# Mutating a minibinder against an HTH marR-type domain-containing protein

The target is an HTH marR-type domain-containing protein from Capnocytophaga.

Target sequence: MIKNIDENLIQQLVNVYTNKGLSPIAAQILTYLRFDFSGKGVTFEQLQEALGVSKGSISLNLRTLIDKGFVIEFNKFNDRKRYFTQNSGYLPERLKSEIEKLEFEQQTIEKLADLFSKKETANPEILSTLQVHMALTRKITRILKESLAEL

Starting binder: QKMSKQEKLKKMFDKLAKVIKEFFKEFGGNDSIKKLLEAFQQFSQQADDETNLMNGLIYLLDLIEIVLKQSQ

All structures and binding outcomes here come from computer models, not measurements.

## 1. V19A/I33M/L68R

What happens to binding when the starting binder carries V19A/I33M/L68R?

Prediction: Binding probably deteriorates. Ala19 loses valine's packing against target Lys139 and Ile140, and Met33 lets go of target Leu9. Arg68 gains salt bridges to target Glu98 and Glu105, which apparently do not compensate. The starting binder remains the current lead.

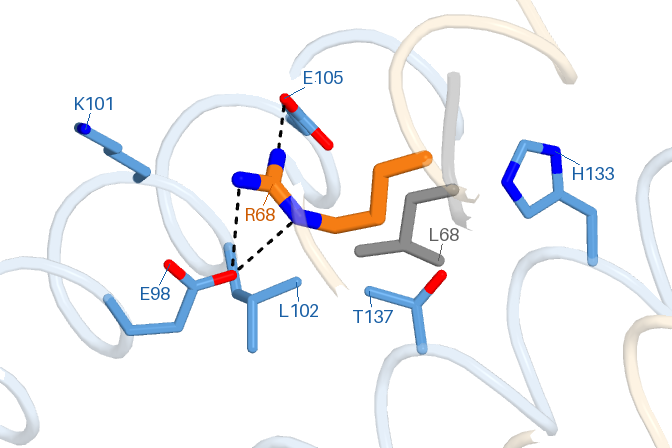
L68R near target Glu98, Leu102 and Glu105, with the old side chain gray, the new one orange and target residues blue. Dashes in these pictures mark polar contacts in a single prediction; only those that persist from model to model count as bonds in the text.

## 2. F27Q/D62Y/K69L

Is the F27Q/D62Y/K69L mutant a better binder, a worse one, or equivalent?

Prediction: A far worse binder. It cannot be placed reliably on the target, so its contacts are unknown. Plausible causes are the loss of Asp62's salt bridges to target Arg34 and Arg94 and of Phe27's packing against target Thr129, Val132 and His133.

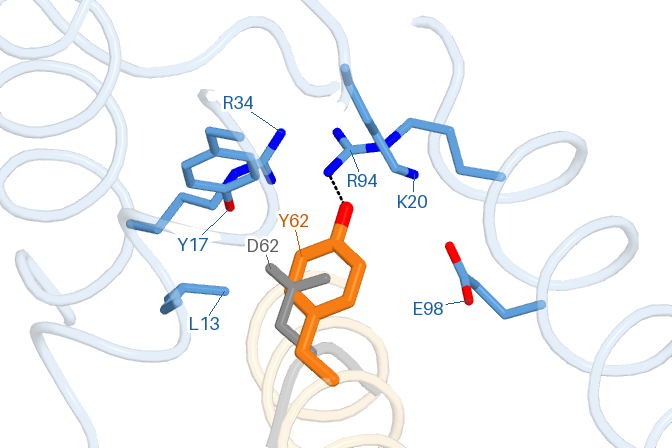
D62Y with target Tyr17, Arg34 and Arg94.

## 3. K15Q

Does the K15Q mutant bind less well than the current lead?

Prediction: No, it binds better, and becomes the current lead. Both lysine and glutamine lie against target Ile143 from helix 1, so the contacts leave the gain unexplained. A neutral side chain may suit that hydrophobic neighbor better.

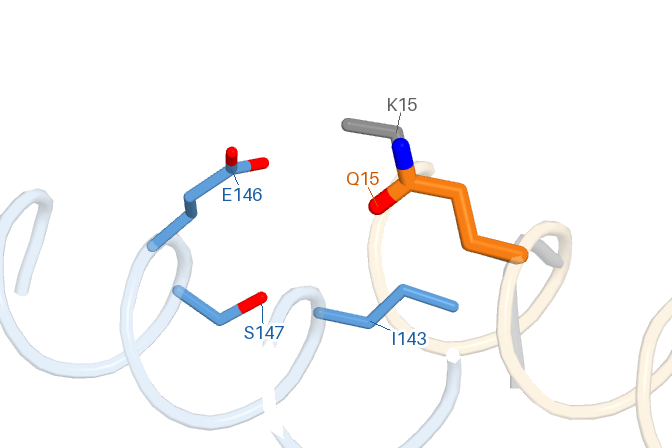
K15Q with target Ile143, Glu146 and Ser147.

## 4. M12I/N52Q/L68T

Would M12I/N52Q/L68T make binding worse or better?

Prediction: Worse. Ile12 keeps methionine's contact with target Ser147 but misses target Leu95, and Thr68 gives up leucine's packing against target Ile140. Gln52 settles against target Ser38, seemingly too little to offset the lost hydrophobic contact.

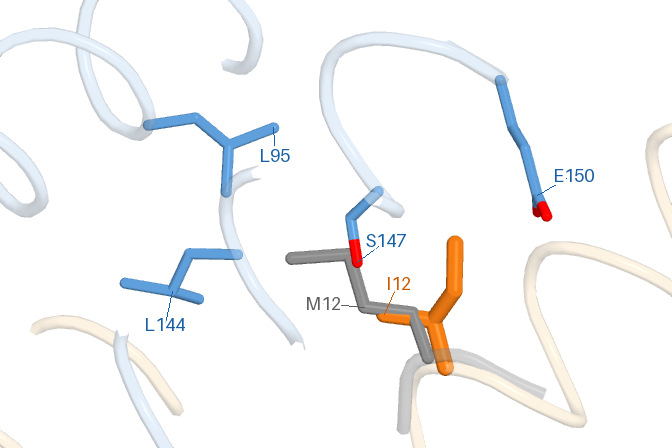
M12I with target Leu95 and Ser147.

## 5. L68T

If the current lead acquires L68T alone, which way does binding move?

Prediction: Downward, most likely. Late in helix 3, threonine only grazes target Ile140, where leucine rests firmly. Binder Ile64 picks up that contact, but binder Lys8 loses its hydrogen bond to the target's Glu150 backbone. Position 68 appears to prefer a larger hydrophobic side chain.

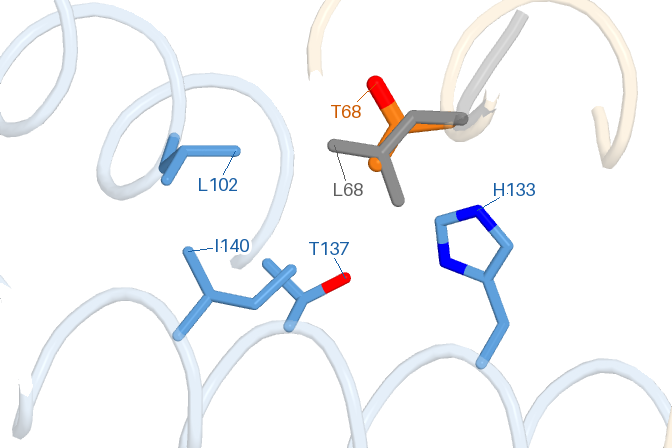
L68T with target His133 and Ile140.

## 6. T51D/G56Q

What outcome would you anticipate from T51D/G56Q?

Prediction: An improvement, making this the current lead. In helix 3, Asp51 hydrogen-bonds to target Ser88, which threonine hardly reaches, and binder Asn52 gains a hydrogen bond to the target's Phe37 backbone. Position 56 has no lasting target contact either way, though replacing glycine may steady the helix. Neither mutation can be credited alone.

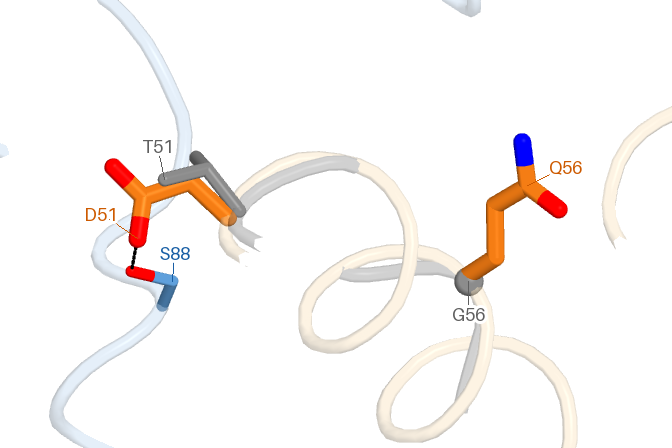
T51D/G56Q with target Ser88.

## 7. M12V/I33V/L68T

What happens to binding with M12V/I33V/L68T?

Prediction: It probably deteriorates. Val12 loses target Leu95, Val33 only brushes target Leu9, and Thr68 retains just a light contact with target His133. L68T is unfavorable alone in mutant 5, so the cost of the two valines is uncertain.

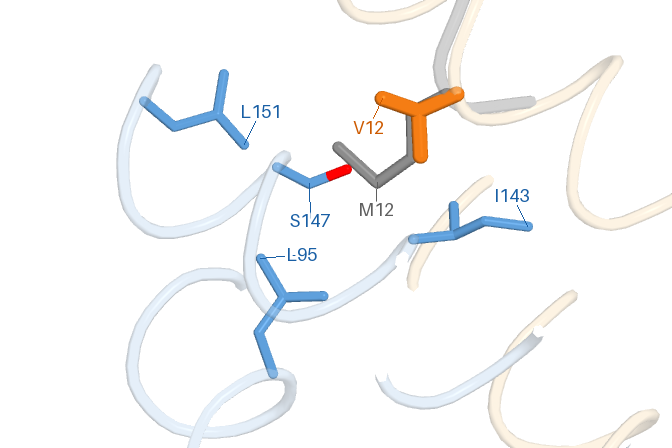
M12V with target Leu95 and Ser147.

## 8. F27L/N55H

Is F27L/N55H better, worse, or equivalent?

Prediction: A worse binder. Leu27 keeps target Thr129 and Val132 but loses the aromatic ring's contact with target His133. His55 trades a hydrogen bond to the target's Ser88 backbone for bonds to target Gln86. Either change could be responsible.

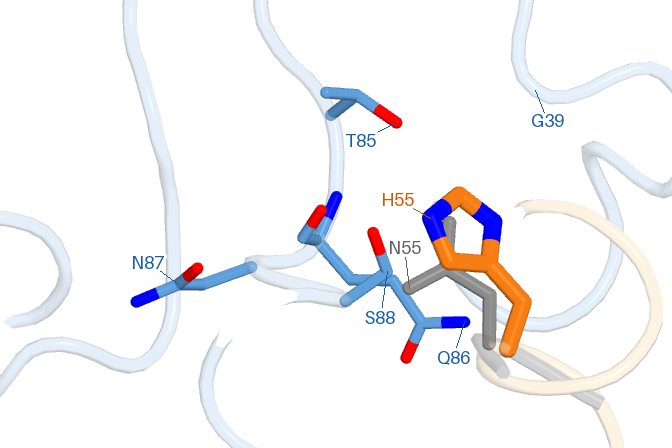
N55H with target Gln86 and Ser88.

## 9. N30D

Does the N30D mutant bind less well than the current lead?

Prediction: No, about as well, and the lead is unchanged. Loop residue Asn30 only skims target Asn8 and Gln12. Aspartate puts a like charge near target Asp6, perhaps tolerated because this position is so loosely engaged.

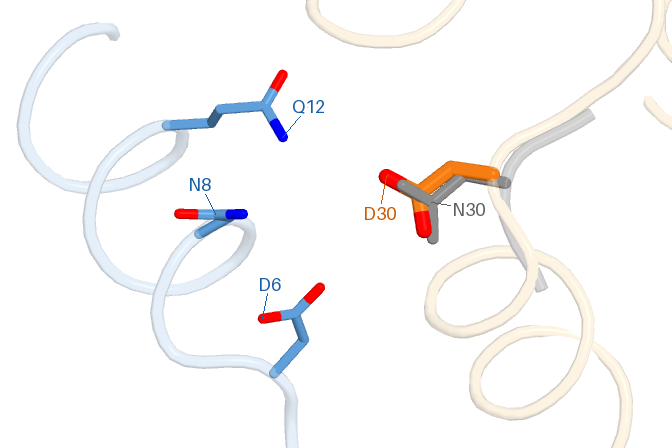
N30D with target Asp6, Asn8 and Gln12.

## 10. F23W/I58T

Would F23W/I58T make binding worse or better?

Prediction: Much worse. Trp23 preserves phenylalanine's contacts with target His133 and Leu136, whereas the small, polar Thr58 loses isoleucine's packing against target Tyr90 and Leu91. That suggests position 58 is the cause, although tryptophan's bulk may contribute.

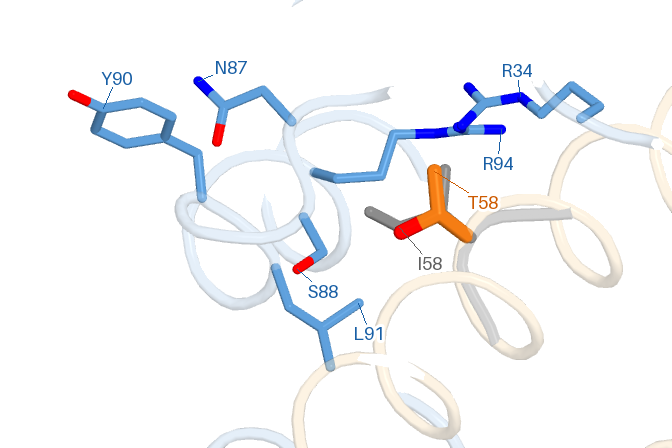
I58T with target Tyr90, Leu91 and Arg94.

## 11. F27I

If the current lead acquires F27I, which way does binding move?

Prediction: Downward, most likely. Near the end of helix 1, phenylalanine covers target Thr129, Val132 and His133, while isoleucine merely grazes the valine. Other contacts along the helix rearrange. Together with mutant 8, this suggests that aliphatic side chains cannot replace the broad ring.

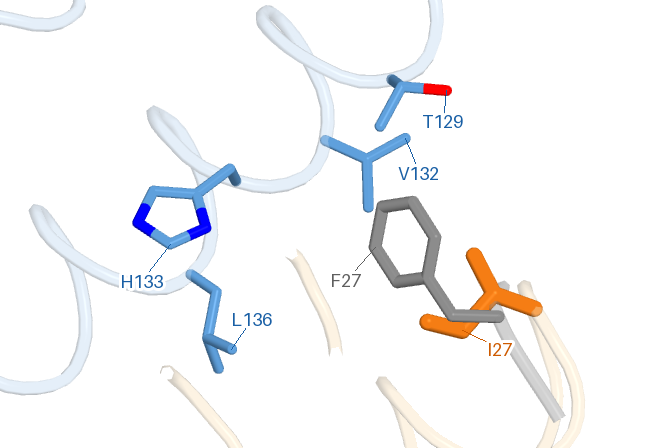
F27I with target Thr129, Val132 and His133.

## 12. D51W/K69H

What would you anticipate from D51W/K69H?

Prediction: A decline. Trp51 still lies against target Ser88 but lacks aspartate's hydrogen bond, and His69 loses a faint contact with target Asn19. As in mutant 6, the hydrogen bond seems valuable, though it is not tested in isolation.

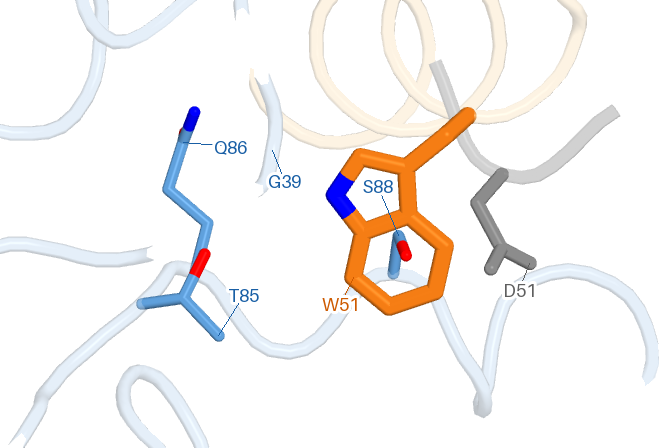
D51W with target Gln86 and Ser88.

## 13. E22D/F40G/L68A

What happens when the binder carries E22D/F40G/L68A?

Prediction: Binding probably deteriorates sharply. Asp22 keeps the salt bridge to target Lys139 but leaves target Leu136, Gly40 loses target Phe37, and Ala68 sheds leucine's light contacts. Losses on all three helices may add up, and glycine may also loosen helix 2.

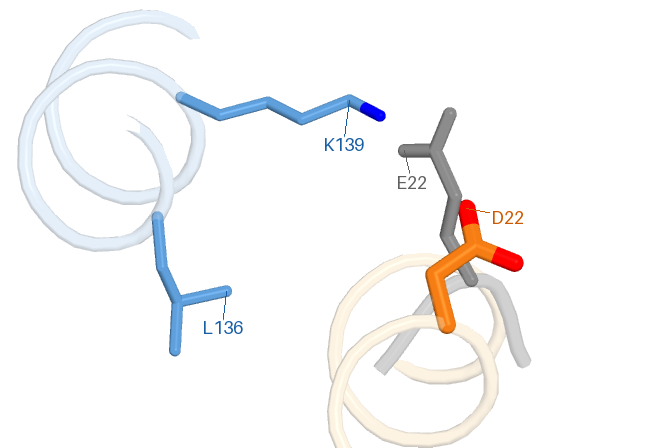
E22D with target Leu136 and Lys139.

## 14. K11H/Y59G

Is K11H/Y59G better, worse, or equivalent?

Prediction: Roughly equivalent, so the current lead stays. Gly59 forfeits tyrosine's packing against target Leu13, Arg34, Phe35 and Phe37, and His11 loses a slight touch on target Glu150. Binder Asn55 and Ile58 gain contacts with target Arg34, which may compensate.

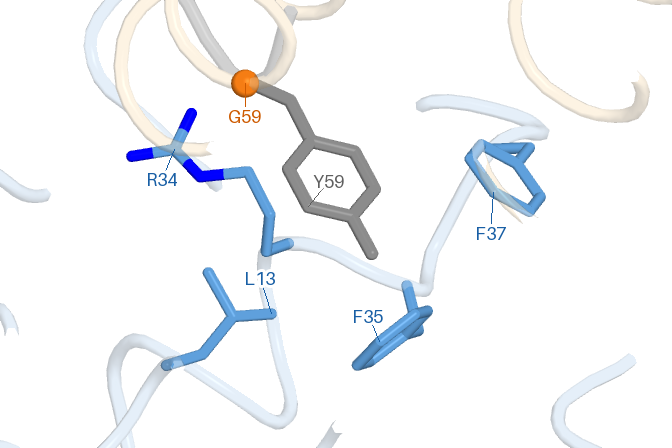
Y59G with target Leu13, Arg34, Phe35 and Phe37.

## 15. L36Y/N55Q/E65S

Does L36Y/N55Q/E65S bind less well than the current lead?

Prediction: No, about as well, and it is not carried forward. Tyr36 exchanges target Leu9 and Phe35 for target Phe37, while Gln55 hydrogen-bonds to target Thr85 and Gln86. Ser65 replaces glutamate's salt bridges with a hydrogen bond to target Lys101 and removes a like charge near target Glu98. Gains and losses may cancel.

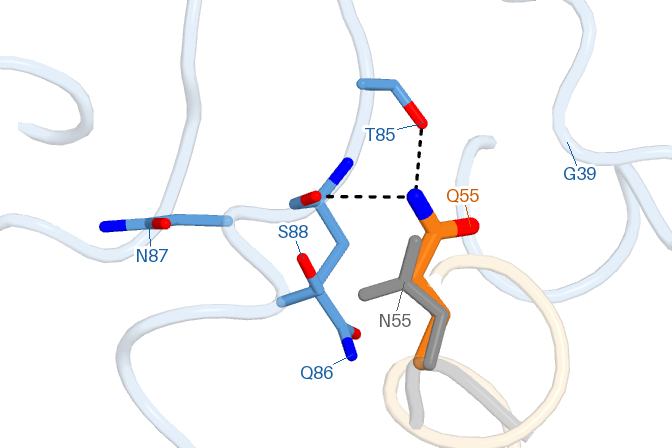
N55Q with target Thr85, Gln86 and Ser88.

## 16. K11M/E22R

Would K11M/E22R make binding worse or better?

Prediction: Worse. Arg22 still meets target Leu136, but reversing the charge removes the salt bridge to target Lys139, a likely cause. Met11, like lysine, scarcely reaches target Glu150. Elsewhere, binder Met12 loses target Leu95 and binder Lys8 loses its hydrogen bond.

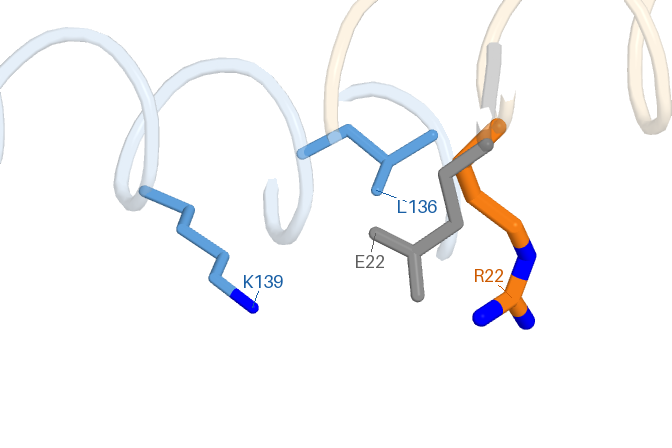
E22R with target Leu136 and Lys139.

## 17. Y59A

If the current lead acquires Y59A, which way does binding move?

Prediction: Probably nowhere, and the lead stays. Alanine keeps contact with target Arg34 but gives up target Leu13, Phe35 and Phe37. As mutant 14 also suggests, this helix 3 tyrosine seems to add little overall despite its extensive contacts.

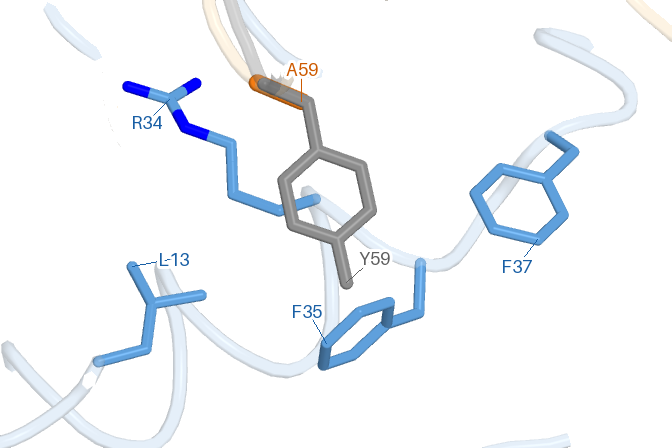
Y59A with target Leu13, Arg34, Phe35 and Phe37.

## 18. A39Q/Y59A/E65D

What would you anticipate from A39Q/Y59A/E65D?

Prediction: An improvement, making this the current lead. Asp65 keeps salt bridges to target Arg94 and Lys101, loses the one to target Lys20, and stays near target Glu98. Gln39 brushes target Ile5, and Ala59 grazes target Arg34. Since Y59A alone is neutral, the gain presumably involves A39Q, E65D or the combination, but the contacts do not show why.

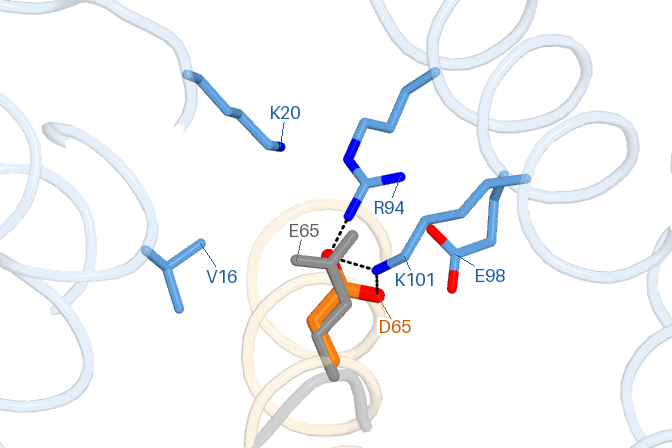
E65D with target Lys20, Arg94, Glu98 and Lys101.

## What does this target want from a binder?

The best design is mutant 18, which carries K15Q/A39Q/T51D/G56Q/Y59A/E65D and is predicted to bind far better than the start.

Its sequence: QKMSKQEKLKKMFDQLAKVIKEFFKEFGGNDSIKKLLEQFQQFSQQADDEDNLMNQLIALLDLIDIVLKQSQ

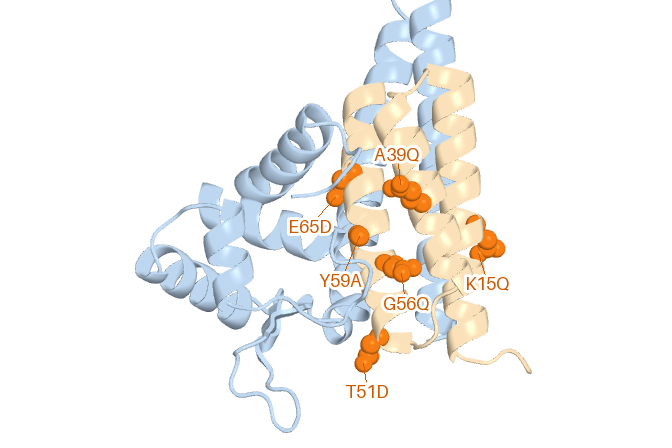
The final complex, with the target pale blue, the binder pale orange and side chains that differ from the start as orange spheres.

The predictions favor a hydrophobic face on binder helix 1, where Met12, Leu16, Val19, Phe23 and Phe27 cover target Leu95 and the stretch from target Thr129 to Ser147. Single mutations support an aromatic ring at binder position 27, glutamine over lysine at 15 and, in helix 3, leucine at 68. Combined mutations suggest keeping hydrophobic Ile33, Phe40 and Ile58 against target Leu9, Phe37 and Leu91, respectively.

The favored polar contacts come largely from acidic binder residues: Glu22 meets target Lys139, Asp51 meets target Ser88, and Asp62 and Asp65 face the target's basic cluster of Lys20, Arg34, Arg94 and Lys101.

Binder position 59 can be small, and position 30 tolerates a negative charge. Otherwise, the predictions argue against shrinking these hydrophobic anchors, making them polar, or replacing the acids at 22, 51 and 62 with basic or bulky aromatic residues.